Client: The target is a DinB family protein from Paenibacillus, with this sequence: MLFLRRSRDRWPILERLPEEHMAWKPHEKSMTVGGLATHLINLLNWQIAIFQYPEFDLSTEPQRRDALERRVLEEFDANVDKLEKLITECDEKTLGEEWTLRHGDHIILRQPRAIAFRTFGLSHMIHHRAQLGVYLRLLDIPVPGFYGPSADEETQ

The starting minibinder is: GSDLDNLTSEQVIAKAERFERPFDRRAQELLADPDATREEDLALAVAMDEVDAVFPDGLFNGRPGEVGERVREALRSLPPDERRAMLDVWLED

Predicted complex (target, then binder):
């Protein structure tokens, strides 16, 4: 799967997040720019856990809540590389094994690892990437294209 | 037992695809459209927050019954054809 090898080319949005807007949000109930970006970083760790462990308990996982910094972006890139390796090296038997996501005693998802990765991991990250794109548009910051050019890329 | 642990793999995939694809598609349409208004962008941003209630981190911000109602409220902001497709999947719950 080559999708994650291209994640750096498809995640330049994280480098465009300005430090002065990290606390900005479109609505009182929304996550802030910094919060959403931090969630993307946490979500990458959760995807790695899908391949390394039989379960993951959100109630015990420390969540990063820091504003984005250069070291955090370097950690993101390193985790993308790690995840790509885990996916490439994972055999079909392991991909078919049951994986459990829970919050304490509450079972959130119990599915084969492949299904958990496709839905909770990958689709979830894509949704948050789209959210950040809309955030940048609302802040009048040029938005990178994800599947094709954005309006900002066509108007250079 | 919880809301998602009783579902088959096909049902989990269907929820993810039916729920995430319309919002991602709408976002890409607005981001590619130089004439998209700030009101449209804001409405989508707010609607996408309520879609997060389907994902596990969204479940921790509300009660299960509240999650279902928040999802229905967010669906009202989608174009009618996309809203109908999403509701057909969810109404079977």
């Amino acid at each position: 799967m080559l999708f994650l090898r291209r994640s750096r080319d498809r995640w330049p949005i994280l480098e465009r997040l300005p430090e002065e807007h990290m606390a900005w949000k479109p609505h009182e109930k929304s996550m802030t720019v910094g919060g959403l970006a931090t969630h993307l970083i946490n979500l990458l760790n959760w995807q790695i856990a899908i391949f390394q462990y039989p379960e993951f308990d959100l109630s015990t996982e420390p969540q990063r809540r820091d504003a984005l910094e250069r070291r955090v972006l370097e950690e993101f890139d390193a985790n993308v590389d790690k995840l790509e390796k885990l996916i490439t090296e994972c055999d079909e038997k392991t991909l078919g094994e049951e994986w459990t996501l829970r919050h304490g005693d509450h079972i959130i998802l119990r599915q084969p690892r492949a299904i958990a990765f496709r839905t909770f991991g990958l689709s979830h990250m894509i949704h948050h990437r789209a959210q950040l794109g809309v955030y940048l548009r609302l802040l009048d910051i040029p938005v990178p294209g994800f599947y094709g050019p954005s309006a900002d890329e066509e108007t250079q | 037992g919880s809301d998602l642990d009783n579902l088959t793999s096909e049902q989990v995939i269907a929820k993810a695809e039916r729920f995430e694809r319309p919002f991602d598609r709408r976002a890409q349409e607005l981001l590619a459209d130089p004439d998209a208004t700030r009101e449209e962008d804001l409405a989508l941003a707010v609607a996408m927050d309520e879609v997060d209630a389907v994902f596990p981190d969204g479940l921790f911000n509300g009660r299960p019954g509240e999650v279902g109602e928040r999802v229905r409220e967010a669906l009202r902001s989608l174009p009618p054809d996309e809203r109908r497709a999403m509701l057909d999947v969810w109404l079977e719950d």

Consultant: Nothing here has been made or assayed, so every structure and binding effect is a prediction.

Client: The first candidate changes binder methionine 48 to isoleucine and aspartate 57 to asparagine. Met48 rests against the target's His127, Ala130 and Gln131, and Asp57 against its His39. What happens?

Consultant: Predicted binding is weaker, and the model cannot place the binder reliably. Branched isoleucine may lack methionine's flexible reach, though either substitution could be responsible.

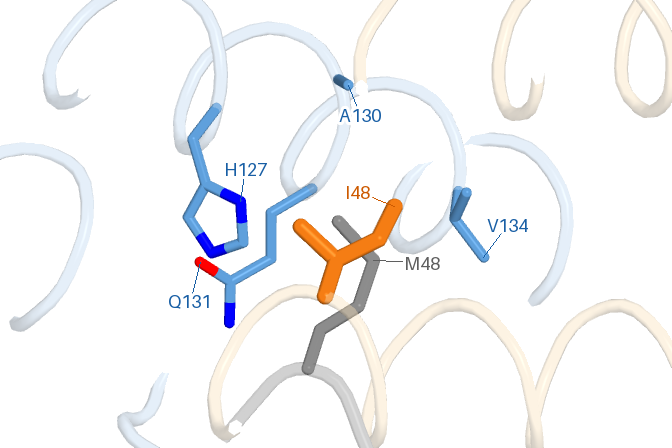
Methionine 48 to isoleucine near His127, Ala130 and Gln131, with the old side chain gray, the new one orange and target residues blue. Each close-up shows one of several predicted models, with close polar atoms joined by dashes; only those that persist from model to model count as bonds in the text.

Client: What about glutamate 17 to serine? Glu17, in the first helix, forms a salt bridge with the target's Arg118.

Consultant: That is a poorer predicted binder, with an uncertain placement. Short, neutral serine probably cannot replace the charge pairing.

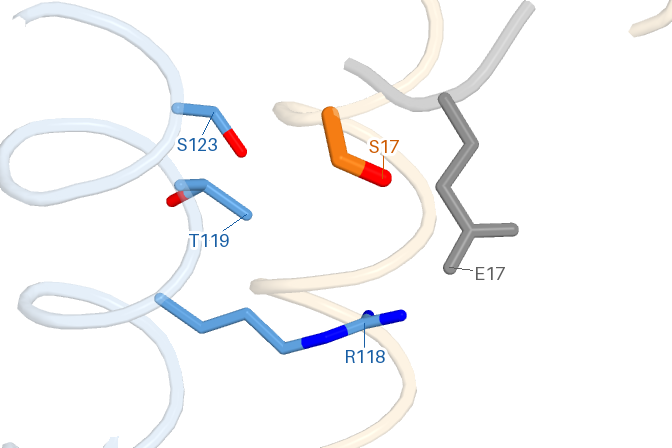
Glutamate 17 to serine, overlaid on the template near target Arg118.

Client: Next is leucine 31 to glycine, in the second helix. Leu31 lies against target Gly133, Arg137 and Val143, with backbone hydrogen bonds to Arg137 and Ala151.

Consultant: Predicted binding is much weaker, and no dependable arrangement emerges. Glycine removes the hydrophobic side chain and may loosen the helix end that presents those bonds.

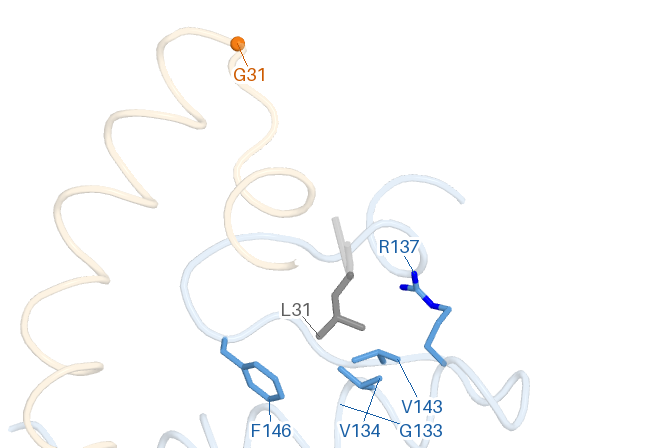
Leucine 31 to glycine, overlaid on the template beside target Gly133, Arg137 and Val143.

Client: And aspartate 33 to histidine with aspartate 52 to asparagine? Loop residue Asp33 grazes target Arg137 and Ala151, while Asp52 hydrogen-bonds to target His127 and Gln131.

Consultant: The predicted effect is negative, leaving the binding position unclear. Asparagine swaps an acceptor oxygen for a donor group, which might upset those bonds, but the substitutions cannot be judged separately.

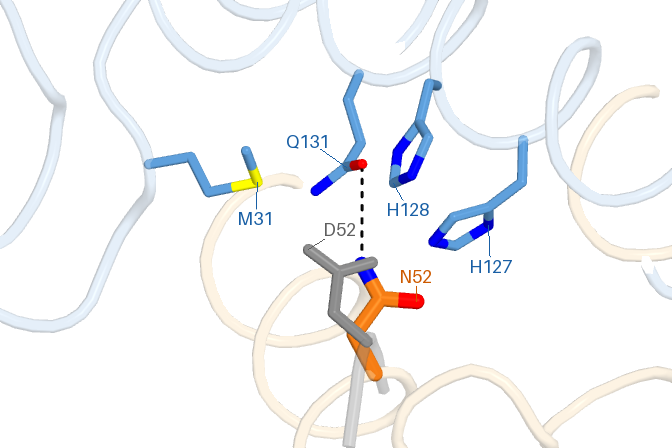
Aspartate 52 to asparagine near target His127 and Gln131.

Client: How about aspartate 49 to serine and alanine 53 to arginine, in the third helix? Asp49 touches and hydrogen-bonds to target Ser30; Ala53 has no lasting contact.

Consultant: Predicted binding is much stronger, and this candidate becomes the template. Ser49 keeps the Ser30 bond, while Arg53 sits near target Lys29 despite their like charges. The binder shifts: its Arg21 meets target Ser123 and its Asp57 meets Ile108, while its Ser9 leaves Gln111 and Ile115. The new seating may explain the gain, but neither substitution can take sole credit.

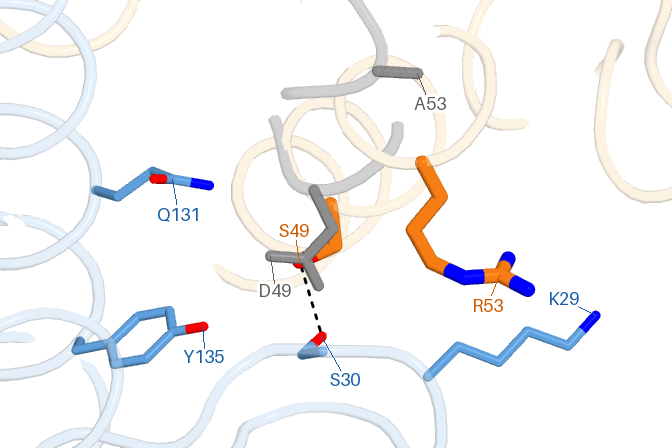
Aspartate 49 to serine and alanine 53 to arginine near target Lys29 and Ser30.

Client: On that template, take glutamine 28 to methionine and arginine 63 to glutamine. Gln28 leans on target Tyr147, and Arg63 has no regular partner.

Consultant: By the model, this is far less likely to bind, and its placement is unresolved. Tyr147 may prefer a polar amide neighbor, or Arg63 may matter indirectly.

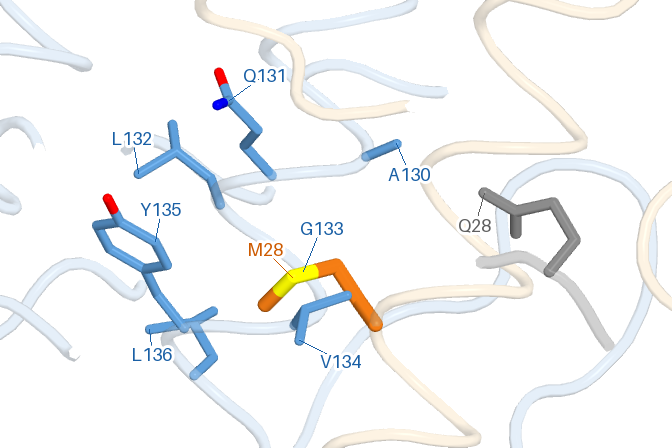
Glutamine 28 to methionine, overlaid on the template near target Ala130 and Val134.

Client: What of alanine 32 to glycine with glycine 62 to histidine? Ala32 brushes target Pro149, Ser150 and Ala151; Gly62 brushes Thr119.

Consultant: Predicted binding is weaker. Gly32 still skims Ser150 and Ala151, His62 finds no stable partner, and binder Arg21 no longer rests on Ser123. Altered backbone flexibility at either position could contribute.

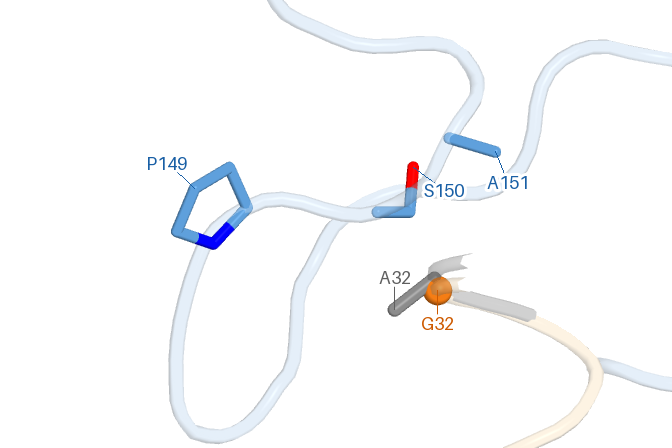
Alanine 32 to glycine beside target Pro149, Ser150 and Ala151.

Client: And serine 9 to arginine? Since the shift, Ser9 in the first helix has no consistent target contact.

Consultant: This is a better predicted binder and becomes the template, keeping Ser49 and Arg53. Arg9 has no consistent contact either, so the contacts do not explain the gain.

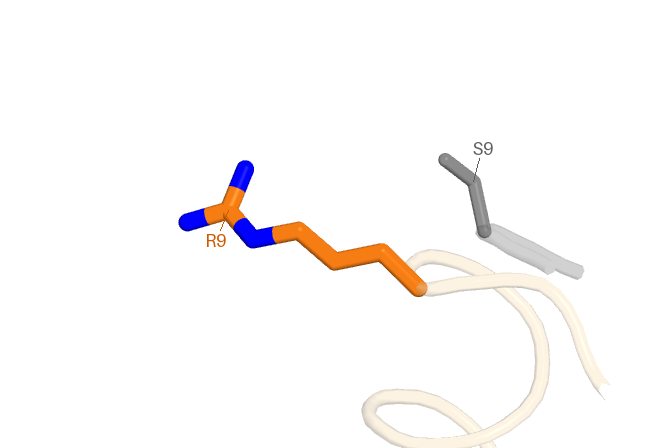
Serine 9 to arginine, with the earlier binder overlaid on the new pose and no target residue nearby.

Client: Consider alanine 27 to isoleucine. Ala27, in the second helix, lightly touches target Ala130 and Val134.

Consultant: The predicted effect is strongly negative, with no trustworthy placement. The gap between the helices is probably too narrow for a branched side chain.

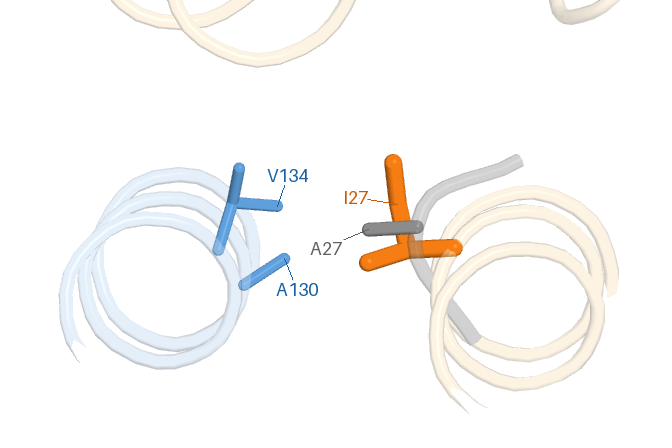
Alanine 27 to isoleucine facing target Ala130 and Val134.

Client: What about aspartate 24 to alanine? Asp24 nestles against target Ile126, Ala130 and Tyr147, and hydrogen-bonds to that tyrosine.

Consultant: It is a much poorer predicted binder, and the model cannot settle where it sits. Alanine cannot accept a hydrogen bond from the tyrosine hydroxyl, so an anchor is probably lost.

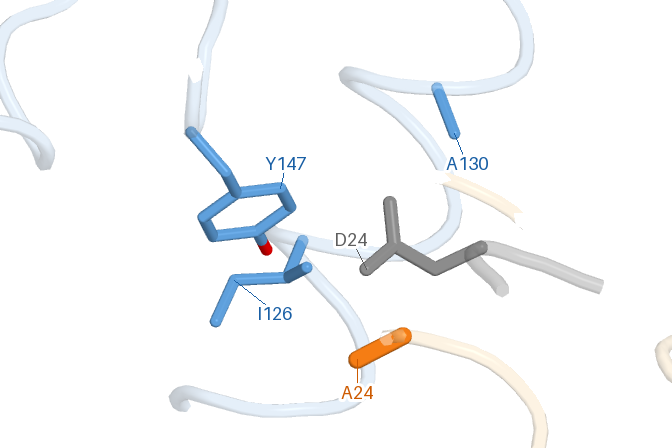
Aspartate 24 to alanine, overlaid on the template near target Ile126, Ala130 and Tyr147.

Client: Now glutamate 17 to alanine with arginine 21 to tryptophan. Glu17 no longer holds a target partner; loop residue Arg21 hydrogen-bonds to target Ser123 and lies along Ile126.

Consultant: Predicted binding is far weaker, and the arrangement is doubtful. Rigid, bulky tryptophan may not reproduce arginine's fit, though losing Glu17 could also count, as it did earlier.

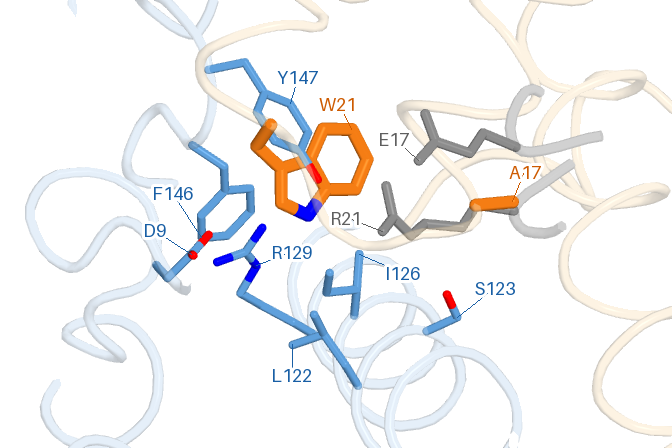
Arginine 21 to tryptophan, paired with glutamate 17 to alanine, overlaid on the template near target Ser123 and Ile126.

Client: How does leucine 75 to isoleucine fare? Leu75, in the fourth helix, has no sustained target contact.

Consultant: The model finds it much less likely to bind. Ile75 also stays off the target, but the binder shifts. Its Asn61 gains a hydrogen bond to target Ile108's backbone, while its Asp57 loses a backbone bond to His124 and its Leu59 leaves Phe120. Different branching may disturb the binder's internal packing and move that loop.

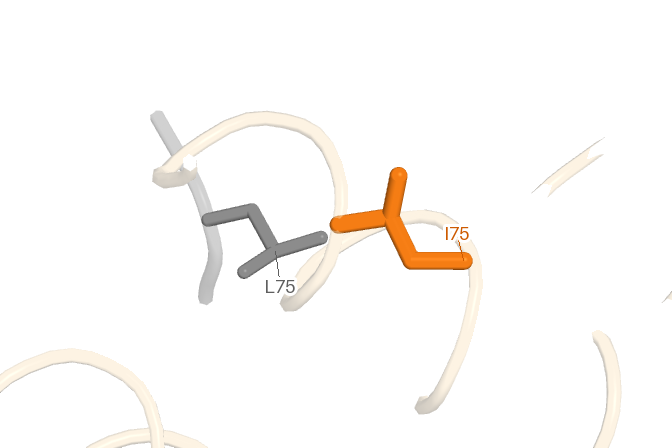
Leucine 75 to isoleucine, with no target residue nearby.

Client: And alanine 14 to glutamate with glutamine 28 to glutamate? Ala14 has no steady partner, while Gln28 rests on target Tyr147.

Consultant: The predicted effect is sharply negative, and the binder's position is uncertain. A charge beside the aromatic ring may be unwelcome, although Glu14 could contribute.

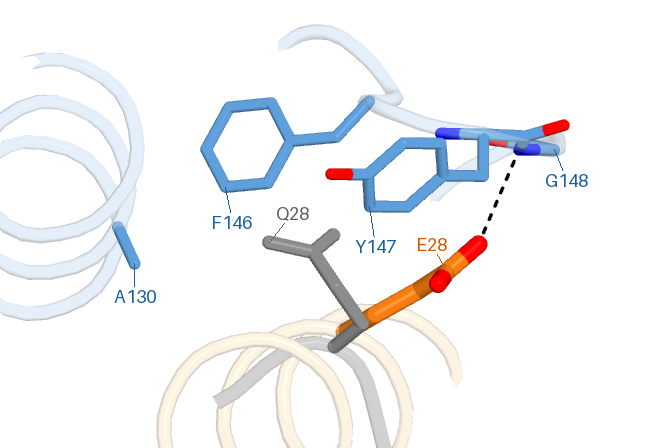
Glutamine 28 to glutamate near target Phe146 and Tyr147.

Client: What about alanine 16 to lysine? In this template, Ala16 in the first helix makes no lasting target contact.

Consultant: Predicted binding is weaker. Lys16 touches and hydrogen-bonds to target His124, and the binder moves. Its Glu20 gains His124 and His127, and its Asp41 forms a salt bridge with Arg137, but its Arg21 loses Ser123 and Ile126. The new contacts apparently do not make up for the displacement.

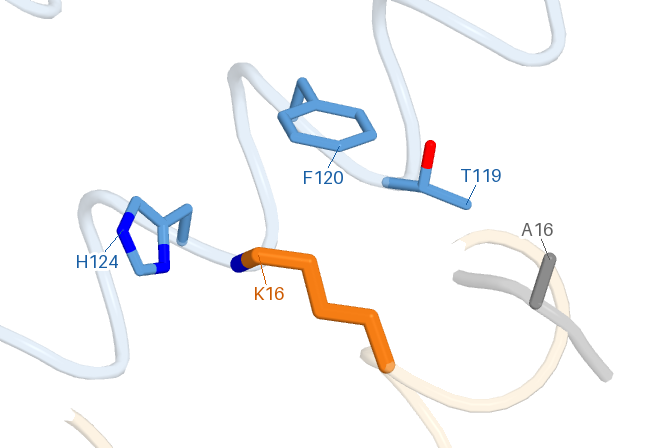
Alanine 16 to lysine near target Phe120 and His124, with the earlier binder overlaid on the new pose.

Client: Take glutamine 28 to glutamate with leucine 42 to arginine. Gln28 contacts target Tyr147, and Leu42, in the third helix, contacts target Leu138.

Consultant: This is a far poorer predicted binder, without a credible placement. Arginine puts a charge into a hydrophobic contact, but Glu28 may be responsible too. Every candidate replacing Gln28 fares badly, though always alongside another substitution.

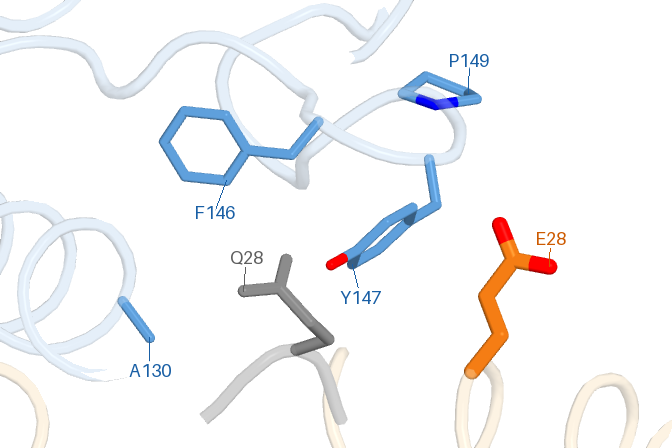
Glutamine 28 to glutamate, overlaid on the template near target Phe146 and Tyr147.

Client: Which design is best overall?

Consultant: The template carrying serine 9 to arginine, aspartate 49 to serine and alanine 53 to arginine. Its predicted binding is much stronger than the starting design's, and its modelled interface is confident. Its sequence is: GSDLDNLTREQVIAKAERFERPFDRRAQELLADPDATREEDLALAVAMSEVDRVFPDGLFNGRPGEVGERVREALRSLPPDERRAMLDVWLED

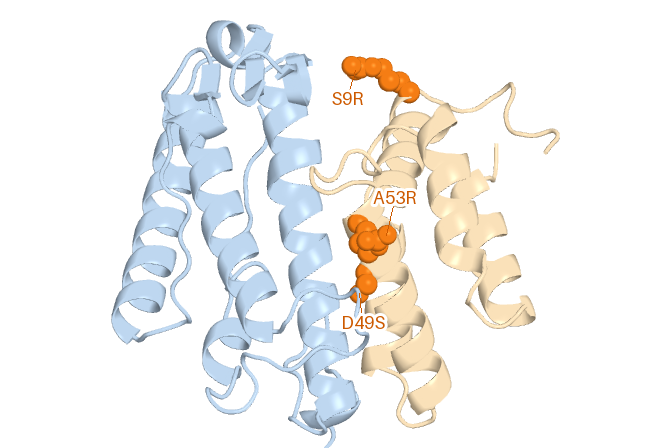
The final complex, with the target pale blue, the binder pale orange and substituted side chains as orange spheres.

Client: What does this target want from a binder?

Consultant: The predictions favor a binder whose second and third helices cover the target from Ser123 to Leu138, along with Tyr147. The clearest preferences on the binder are a hydrophobic leucine at 31, a hydrogen-bond acceptor at 24 for Tyr147, and a small residue at 27. Less certainly, they favor Arg21 against Ser123, a neutral amide at 28, hydrophobic Leu42 and Met48, and Asp52 bonding to His127 and Gln131. Ser49 and Arg53 are favored as a pair near the target's Lys29 and Ser30, and Arg9 for reasons the contacts leave open.

They argue against stripping the side chains at 24 or 31, crowding 27, putting lysine at 16, or casually replacing Glu17. Even a conservative substitution away from the interface, as at Leu75, can cost much of the predicted binding.